The target was a DUF952 domain-containing protein from Actinomycetota.

Target sequence: MIWHIALKTDWVEAQASRDYRISTRGMTLDEVGYIHCSTTEQIEGVARRFYSDVSELLLLEIDPDLVDADIIEEPPAPGVKELFPHIYGPLPIAAVRSVRQWTKSETGWQLPDQGPENATALSEPFSA

Starting minibinder: RIRFSPEYKMLFIPGLGLPPDATDEELLEALKNNPDFLEKMVEKDLIPSDTYKDMKEFVDSLQ

Predicted starting complex, target first:
């Protein structure tokens, strides 16, 4: 599984078009050439460094088998050995297995114990 | 090929005083001309220490 950190407004907009086309906040797939994604272990660091000014994010859980575009692990900057998954095309909303709301805590961006799968899902089970 | 992810562009371009449409090559040149910039980023915990070491080694190899 790979993950994408999204703004809620961008995800809502993708529902109408049926695919998601934001590489990262403020930059589109067309501008960048790929959608920037994260492994489970990379999520907290990205949020802490690049989303310190917001208090709510969405975590998109992506099934790579459902993405038609190439997924290539690449460095985020010249010389860097750490690799991030990049999707070289649109992300179909059908490839998003879950959407989880992530709220910044008093101590910053921290995932629940055992990872992003334990973040609150946007679609809660129906309760009577 | 010289390439920066959008997150690093959003972080580095303003801090280096570059226009928002700066190219990857212009960004790299600004890093070469501001040798303390990456060190300041790691001191502020804006990039990981391993990322700093890798990028600094790369930039230094171009001098």
């Amino acid at each position: 599984m790979i993950w994408h950190i999204a703004l809620k407004t961008d995800w809502v907009e993708a529902q109408a078009s049926r695919d998601y086309r934001i590489s990262t906040r403020g930059m589109t797939l067309d501008e960048v050439g790929y959608i920037h994604c994260s492994t489970t272990e990379q999520i907290e660091g990205v949020a802490r460094r690049f989303y310190s000014d917001v208090s709510e994010l969405l975590l998109l859980e992506i099934d790579p088998d459902l993405v038609d575009a190439d997924i290539i692990e690449e460095p985020p900057a010249p010389g860097v050995k750490e690799l991030f998954p990049h999707i070289y095309g649109p992300l179909p909303i059908a490839a998003v297995r879950s959407v989880r709301q992530w709220t910044k805590s008093e101590t910053g961006w921290q995932l629940p114990d055992q990872g992003p799968e334990n973040a609150t899902a946007l679609s809660e089970p129906f309760s009577a | 090929r010289i390439r920066f992810s959008p997150e690093y562009k959003m972080l580095f371009i303003p801090g280096l005083g570059l226009p928002p449409d700066a190219t990857d090559e212009e960004l790299l040149e600004a890093l070469k001309n501001n040798p303390d910039f990456l060190e300041k980023m790691v001191e502020k915990d804006l990039i990981p220490s391993d990322t700093y070491k890798d990028m600094k080694e790369f930039v230094d190899s171009l001098q």

All structures and binding effects described here were predicted by computation, and none was measured in an experiment.

The first variant was S5→M/I47→S/D54→Y. In the starting binder, loop residue S5 hydrogen-bonded to the backbone of target P76, I47 grazed target R49, and D54, in the fourth helix, lay against target V80 and formed a salt bridge with K81. Put simply, the replacements were predicted to make the binder stick far less tightly. No reliable bound structure emerged. Crowding at position 5 or loss of the salt bridge could have been responsible.

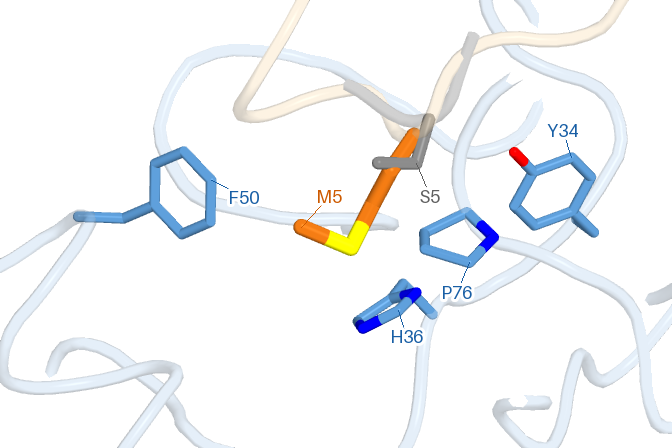
S5→M near target Y34, H36, F50 and P76, with the old side chain gray, the new one orange and target residues blue. Dashes in these pictures mark polar contacts in a single prediction; some don't hold up in repeat predictions, and the text doesn't count them.

F58→Y changed a fourth-helix residue that rested on target P78 and G79. Taken on its own, it appeared roughly neutral for predicted binding, and the starting design remained the incumbent. Tyrosine touched the same residues, suggesting that the ring made the contact and the hydroxyl added little.

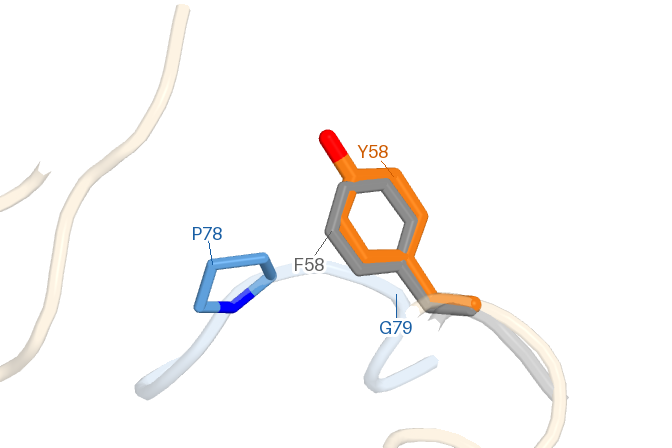
F58→Y beside target P78 and G79.

S5→P replaced only the serine whose backbone paired with that of target P76. Under this replacement, predicted affinity went down sharply, and the binder could not be placed with confidence. Proline lacks an amide hydrogen and restricts the backbone, so it may have prevented that pairing.

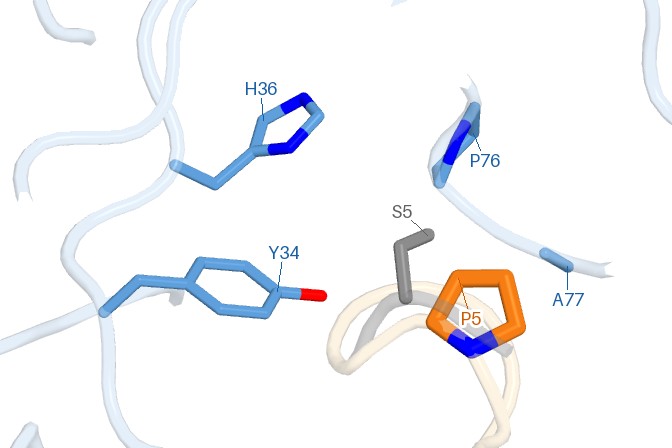
S5→P with target Y34, H36, P76 and A77.

E7→P altered a glutamate early in the binder's first helix, which hydrogen-bonded to target T24 and H36 and also touched F50. As modeled, it appeared to enhance binding, and the variant became the incumbent. Proline kept contact with all three residues without the hydrogen bonds, while binder D45 gained a backbone hydrogen bond to target R49. Proline often suits a helix's first turn, and it may also have avoided the cost of partly burying a charge.

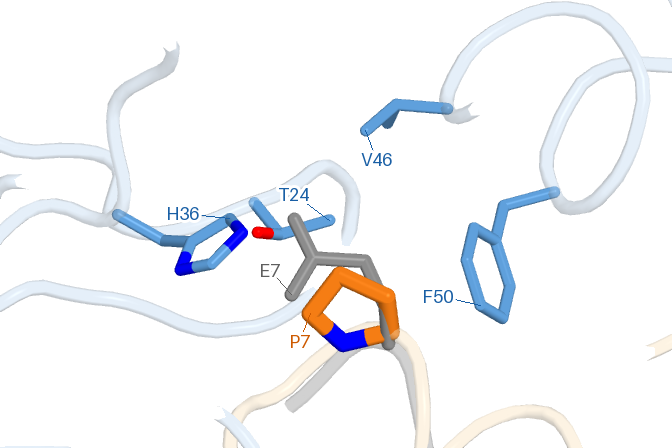
E7→P among target T24, H36, V46 and F50.

P6→I changed the preceding residue, which nestled against target T24, M27, V32 and Y34. In this variant, interaction with the target was predicted to be disfavored. Isoleucine still touched M27 and V32 and made a backbone hydrogen bond to Y34, but no longer packed against T24 or Y34. The compact proline ring probably fitted this patch better.

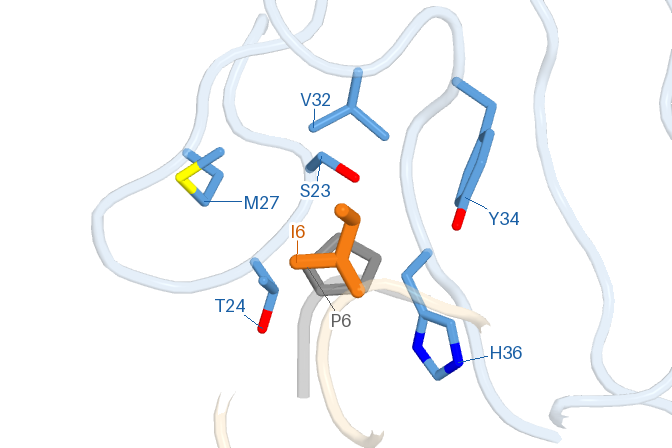
P6→I with target S23, T24, M27, V32, Y34 and H36.

Next came R1→M/R3→K/S5→V/Y8→Q. Binder R1 had no lasting contact, R3 touched target Y34 and hydrogen-bonded to Y88, S5 paired with target P76, and Y8 lay against target F50 and P76. The binder carrying these replacements fell far short of the incumbent in predicted binding. It had no dependable pose, leaving the cause open, although a branched side chain at position 5 and the missing ring at position 8 were both plausible.

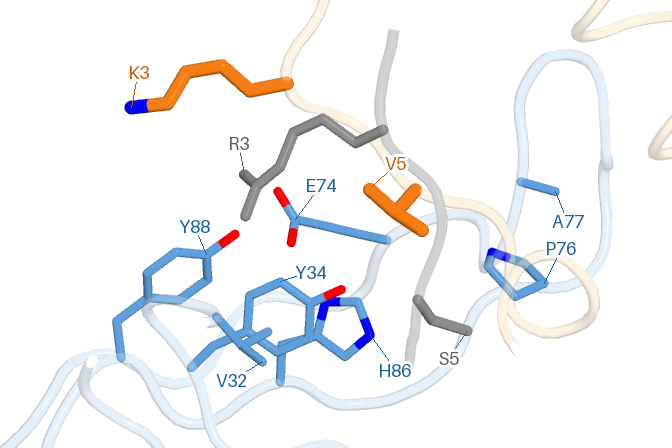
R3→K/S5→V laid onto the earlier design's pose, with target V32, Y34, E74, P76, A77, H86 and Y88.

S5→D/M10→Q/L46→Y/T51→A spanned several parts of the binder. S5 bonded to the backbone of target P76, first-helix M10 leaned on target R25, loop residue L46 skimmed target R49 and F50, and fourth-helix T51 touched target V80. In short, the set was predicted to make the binder stick more tightly, and all four replacements joined E7→P in the incumbent.

D5 kept the backbone pairing with P76 and added hydrogen bonds to target Y34, H36 and H86, whose side chains can donate to a carboxylate. Q10 bonded to the backbone of target R25 and touched M27, while Y46 and A51 made the same contacts as their predecessors. Binder R3 also shifted from target Y88 to hydrogen bonds with Y34 and the P75 backbone, and lay against E74. The aspartate's network looked the likeliest source of the gain, though this variant did not isolate it.

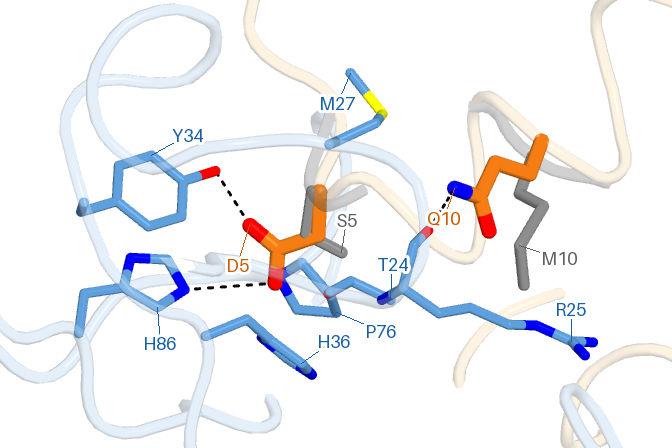
S5→D/M10→Q with target T24, R25, M27, Y34, H36, P76 and H86.

F4→L changed a loop residue that covered target A77 and P78. By itself, it appeared to disfavor binding strongly in the prediction. Leucine reached only A77. Although binder D54 picked up a contact with target G79, R3 lost its bond to target P75, and D45 lost salt bridges to target R48 and R49. The broad phenyl ring may therefore have helped to seat the whole binder.

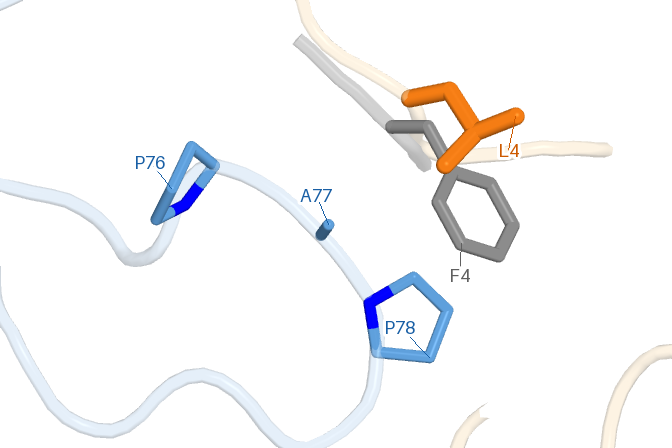
F4→L beside target P76, A77 and P78.

P48→W replaced a binder loop proline that sat against target R49. With this replacement, computed affinity went down. Tryptophan lay on target R48 instead, binder D45 lost its backbone hydrogen bond to R49, and binder Y8 lost contact with target A77. A bulky residue without proline's rigidity probably shifted the loop.

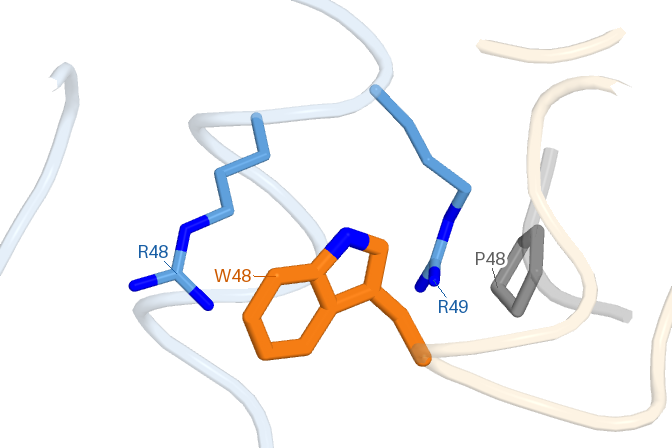
P48→W near target R48 and R49, with the old binder laid onto the new pose.

R3→F/Q10→E/L11→Y/F58→S followed. R3 had engaged target Y34, E74 and P75, and Q10 target R25 and M27, while L11 brushed target F50 and F58 covered target P78 and G79. The modeled combination appeared to impair binding severely, and no trustworthy complex was obtained. Removing both the arginine's hydrogen bonds and the ring at position 58 may have loosened separate parts of the interface.

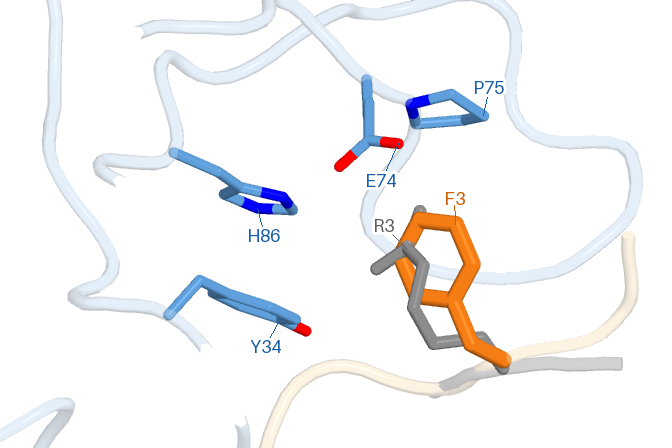
R3→F with target Y34, E74, P75 and H86.

I2→A/R3→W/D5→I/P7→T was confined to the binder's N-terminal segment. I2 lightly touched target P78, R3 bonded to target Y34 and P75, D5 to target Y34, H36, H86 and P76, and P7 rested on target T24, H36 and F50. Under this variant, interaction was expected to be heavily disfavored. There was no convincing pose to inspect, but an isoleucine side chain could not have reproduced the aspartate's hydrogen bonds, which was one likely cost.

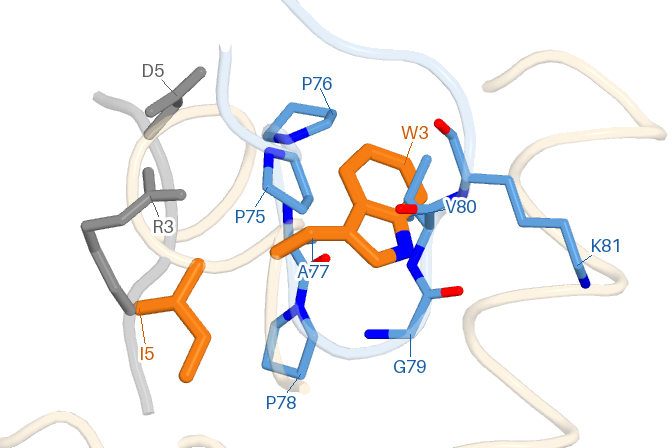
R3→W/D5→I laid onto the earlier design's pose, with target residues P75 through K81.

In R1→F/Q10→H/D45→N/E57→L, the best-connected old residues were Q10, bonded to the backbone of target R25, and loop residue D45, salt-bridged to target R48 and R49. Binder R1 had no stable partner, and E57 only grazed target K81. This binder underperformed the incumbent in predicted binding by a wide margin. N45 hydrogen-bonded to R49 but formed no salt bridges, H10 scarcely reached target M27, and binder R3 lost its bond to target Y34. Removing the charge that faced the arginines probably contributed.

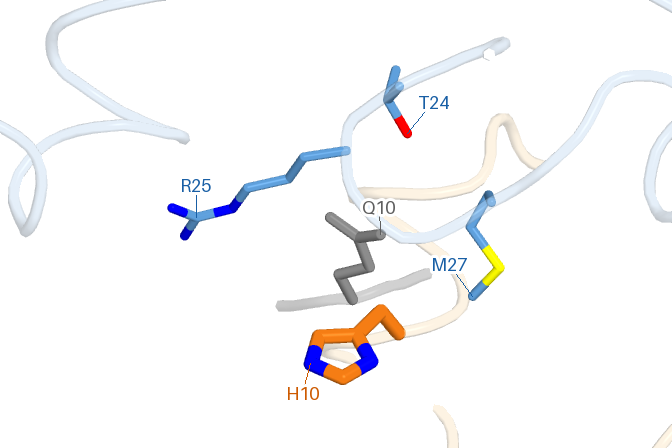
Q10→H beside target T24, R25 and M27.

The next variant was R1→H/Y8→E/Q10→D/Y46→W. Y8 had lain against target F50, P76 and A77, and Q10 against target R25 and M27, whereas Y46 made only glancing contact with target R49 and F50, and R1 none that lasted. Simply stated, the binder was predicted to stick far less tightly. Its placement was uncertain, but putting a charge where Y8 had met a nonpolar surface was a plausible penalty.

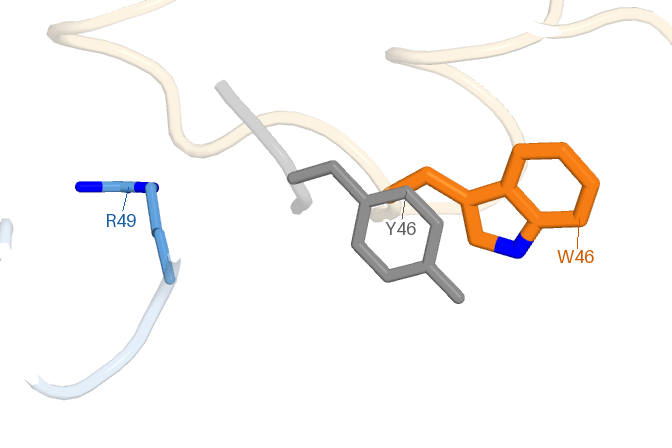
Y46→W laid onto the earlier design's pose, beside target R49.

D5→S/D45→Y/I47→P/P48→D involved two binder loops. D5 bonded to target Y34, H36 and H86, D45 paired with target R48 and R49, and both P48 and, faintly, I47 touched that same R49. Taken together, the replacements appeared to disfavor modeled binding greatly. S5 held only target P76, Y45 leaned on R49 without a salt bridge, and P47 and D48 had no steady contact. Binder R3 moved back to target Y88, and binder S49 gained a bond to target R49. These new bonds apparently could not make up for the polar contacts lost in both loops.

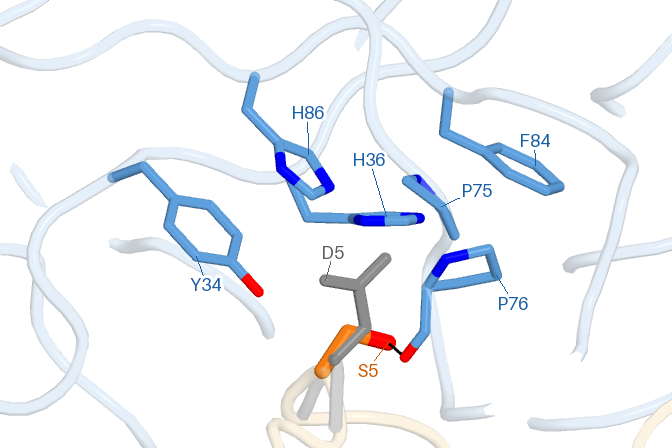
D5→S with target Y34, H36, P75, P76, F84 and H86.

K32→M/V42→A/F58→Y changed residues in the binder's second and third helices that had no persistent target contact, along with the ring on target P78 and G79. Under these replacements, predicted affinity went up, and all three were carried into the incumbent. The contacts did not explain the gain: M32 and A42 stayed off the target, and Y58 touched what F58 had. Since F58→Y alone had been about neutral in the starting design, an effect of the other two on the binder's own fold was possible.

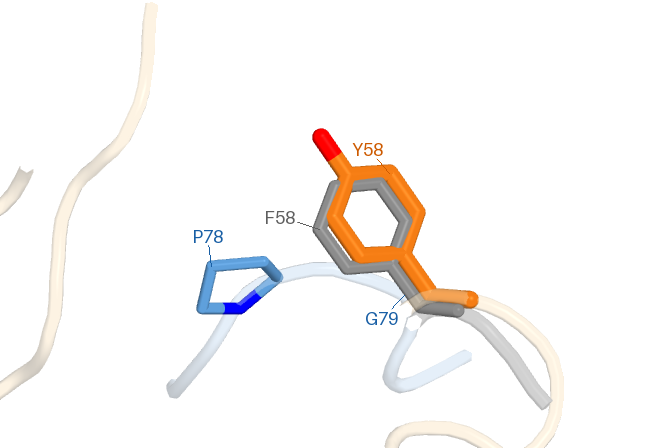
F58→Y against target P78 and G79.

P6→T/D45→H/I47→K replaced the proline lying on target T24, M27 and V32, the aspartate paired with target R48 and R49, and an isoleucine at the edge of R49. When modeled, the set appeared to impair binding greatly, and it gave no well-defined complex. Removing an acid and adding a lysine near the target's arginines may have turned attraction into repulsion, on top of any cost from losing the proline.

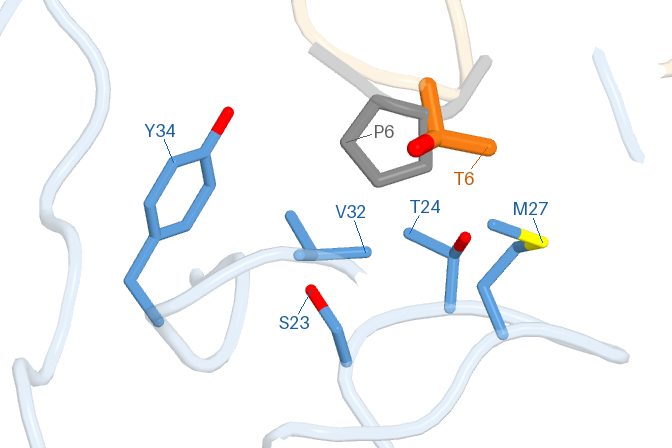
P6→T with target S23, T24, M27, V32 and Y34.

D5→S/P7→E/Y58→F restored three starting residues. D5 had bonded to target Y34, H36 and H86, P7 had rested on target T24, H36 and F50, and Y58 on target P78 and G79. For this variant, interaction was predicted to be strongly disfavored. S5 retained only target P76, and binder R3 left target Y34 and E74 for Y88. E7 kept the proline's neighbors and regained a bond to T24, and F58 matched the tyrosine's contacts. The loss therefore probably arose at positions 5 and 7.

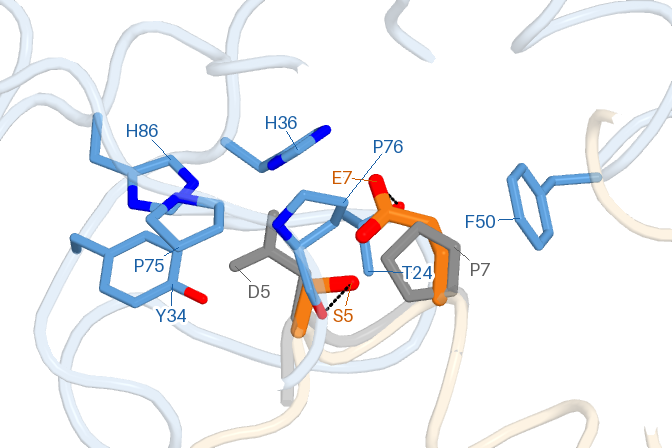
D5→S/P7→E with target T24, Y34, H36, F50, P75, P76 and H86.

D5→S was then made alone, at the residue bonded to target Y34, H36, H86 and the P76 backbone. The binder carrying it underperformed the incumbent in predicted binding. Serine preserved the P76 pairing but lost the other partners, and binder R3 again traded its bonds with target Y34 and P75 for one with Y88. This isolated a benefit of aspartate, probably from its own hydrogen bonds and the positioning of R3. The drop was smaller than in the preceding variant, consistent with a separate contribution from P7.

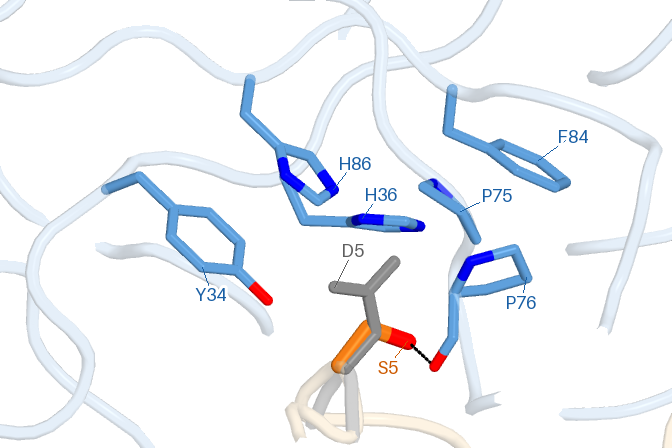
D5→S among target Y34, H36, P75, P76, F84 and H86.

D5→E/Q10→M/Y58→F lengthened the acid facing target Y34, H36 and H86, replaced the glutamine bonded to target R25, and changed the ring on target P78 and G79. Put simply, the binder was expected to stick far less tightly. E5 still bonded to both histidines and target P76 but missed Y34, M10 touched target M27 without the R25 bond, and binder R3 left Y34 and E74 for Y88 on the target. Glutamate may have been too long for the site, although its effect could not be separated from the others.

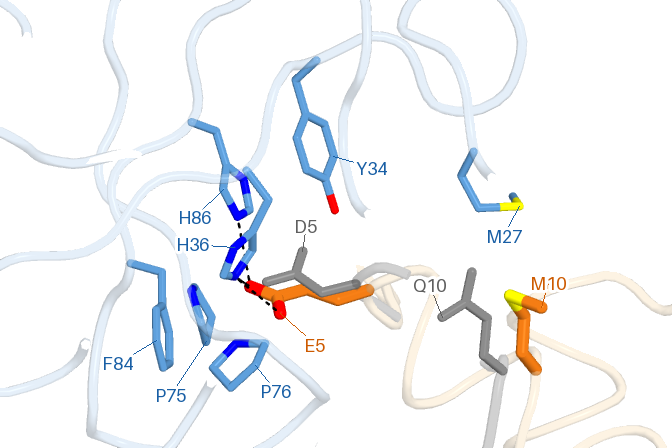
D5→E/Q10→M with target M27, Y34, H36, P75, P76, F84 and H86.

The best design overall carried S5→D/E7→P/M10→Q/K32→M/V42→A/L46→Y/T51→A/F58→Y. It was predicted to bind far better than the starting design, and its interface was modeled with confidence.

Final sequence: RIRFDPPYKQLFIPGLGLPPDATDEELLEALMNNPDFLEKMAEKDYIPSDAYKDMKEYVDSLQ

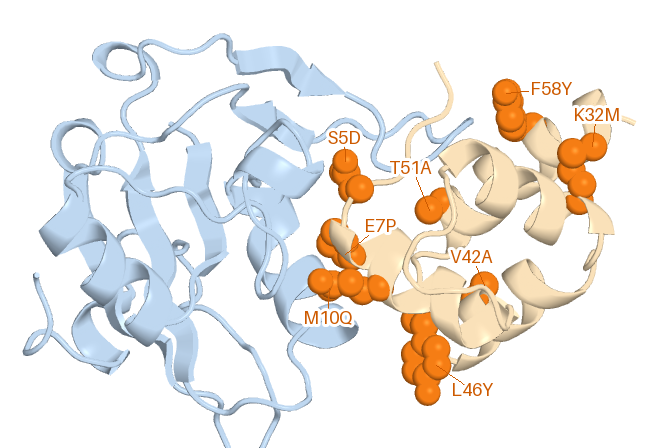
The whole final complex, with the target pale blue, the binder pale orange and side chains that differ from the start as orange spheres.

The predictions favored an interface built around binder positions 3 to 10. Aspartate was preferred at position 5, where it reached target Y34, H36 and H86 while its backbone paired with P76. Single replacements also supported phenylalanine at 4, over target A77 and P78, and compact prolines at 6 and 7, against target T24, M27, V32, H36 and F50. Arginine at 3 and glutamine at 10 supplied hydrogen bonds, and tyrosine at 8 nonpolar contact, but these were changed only in combinations, so their individual worth was less certain.

Further along the binder, the favored designs kept an acid at 45 facing target R48 and R49, with a proline nearby at 48. The fourth helix covered target residues 77 to 81 through A51, M55, an acid at 54 paired with K81, and an aromatic ring at 58, where phenylalanine and tyrosine appeared about equal. The predictions argued against leucine at 4, proline or a return to serine at 5, isoleucine at 6 and tryptophan at 48. On the weaker evidence of combined replacements, they also discouraged longer or hydrophobic side chains at 5, loss of the ring at 8 and removal of the charge at 45.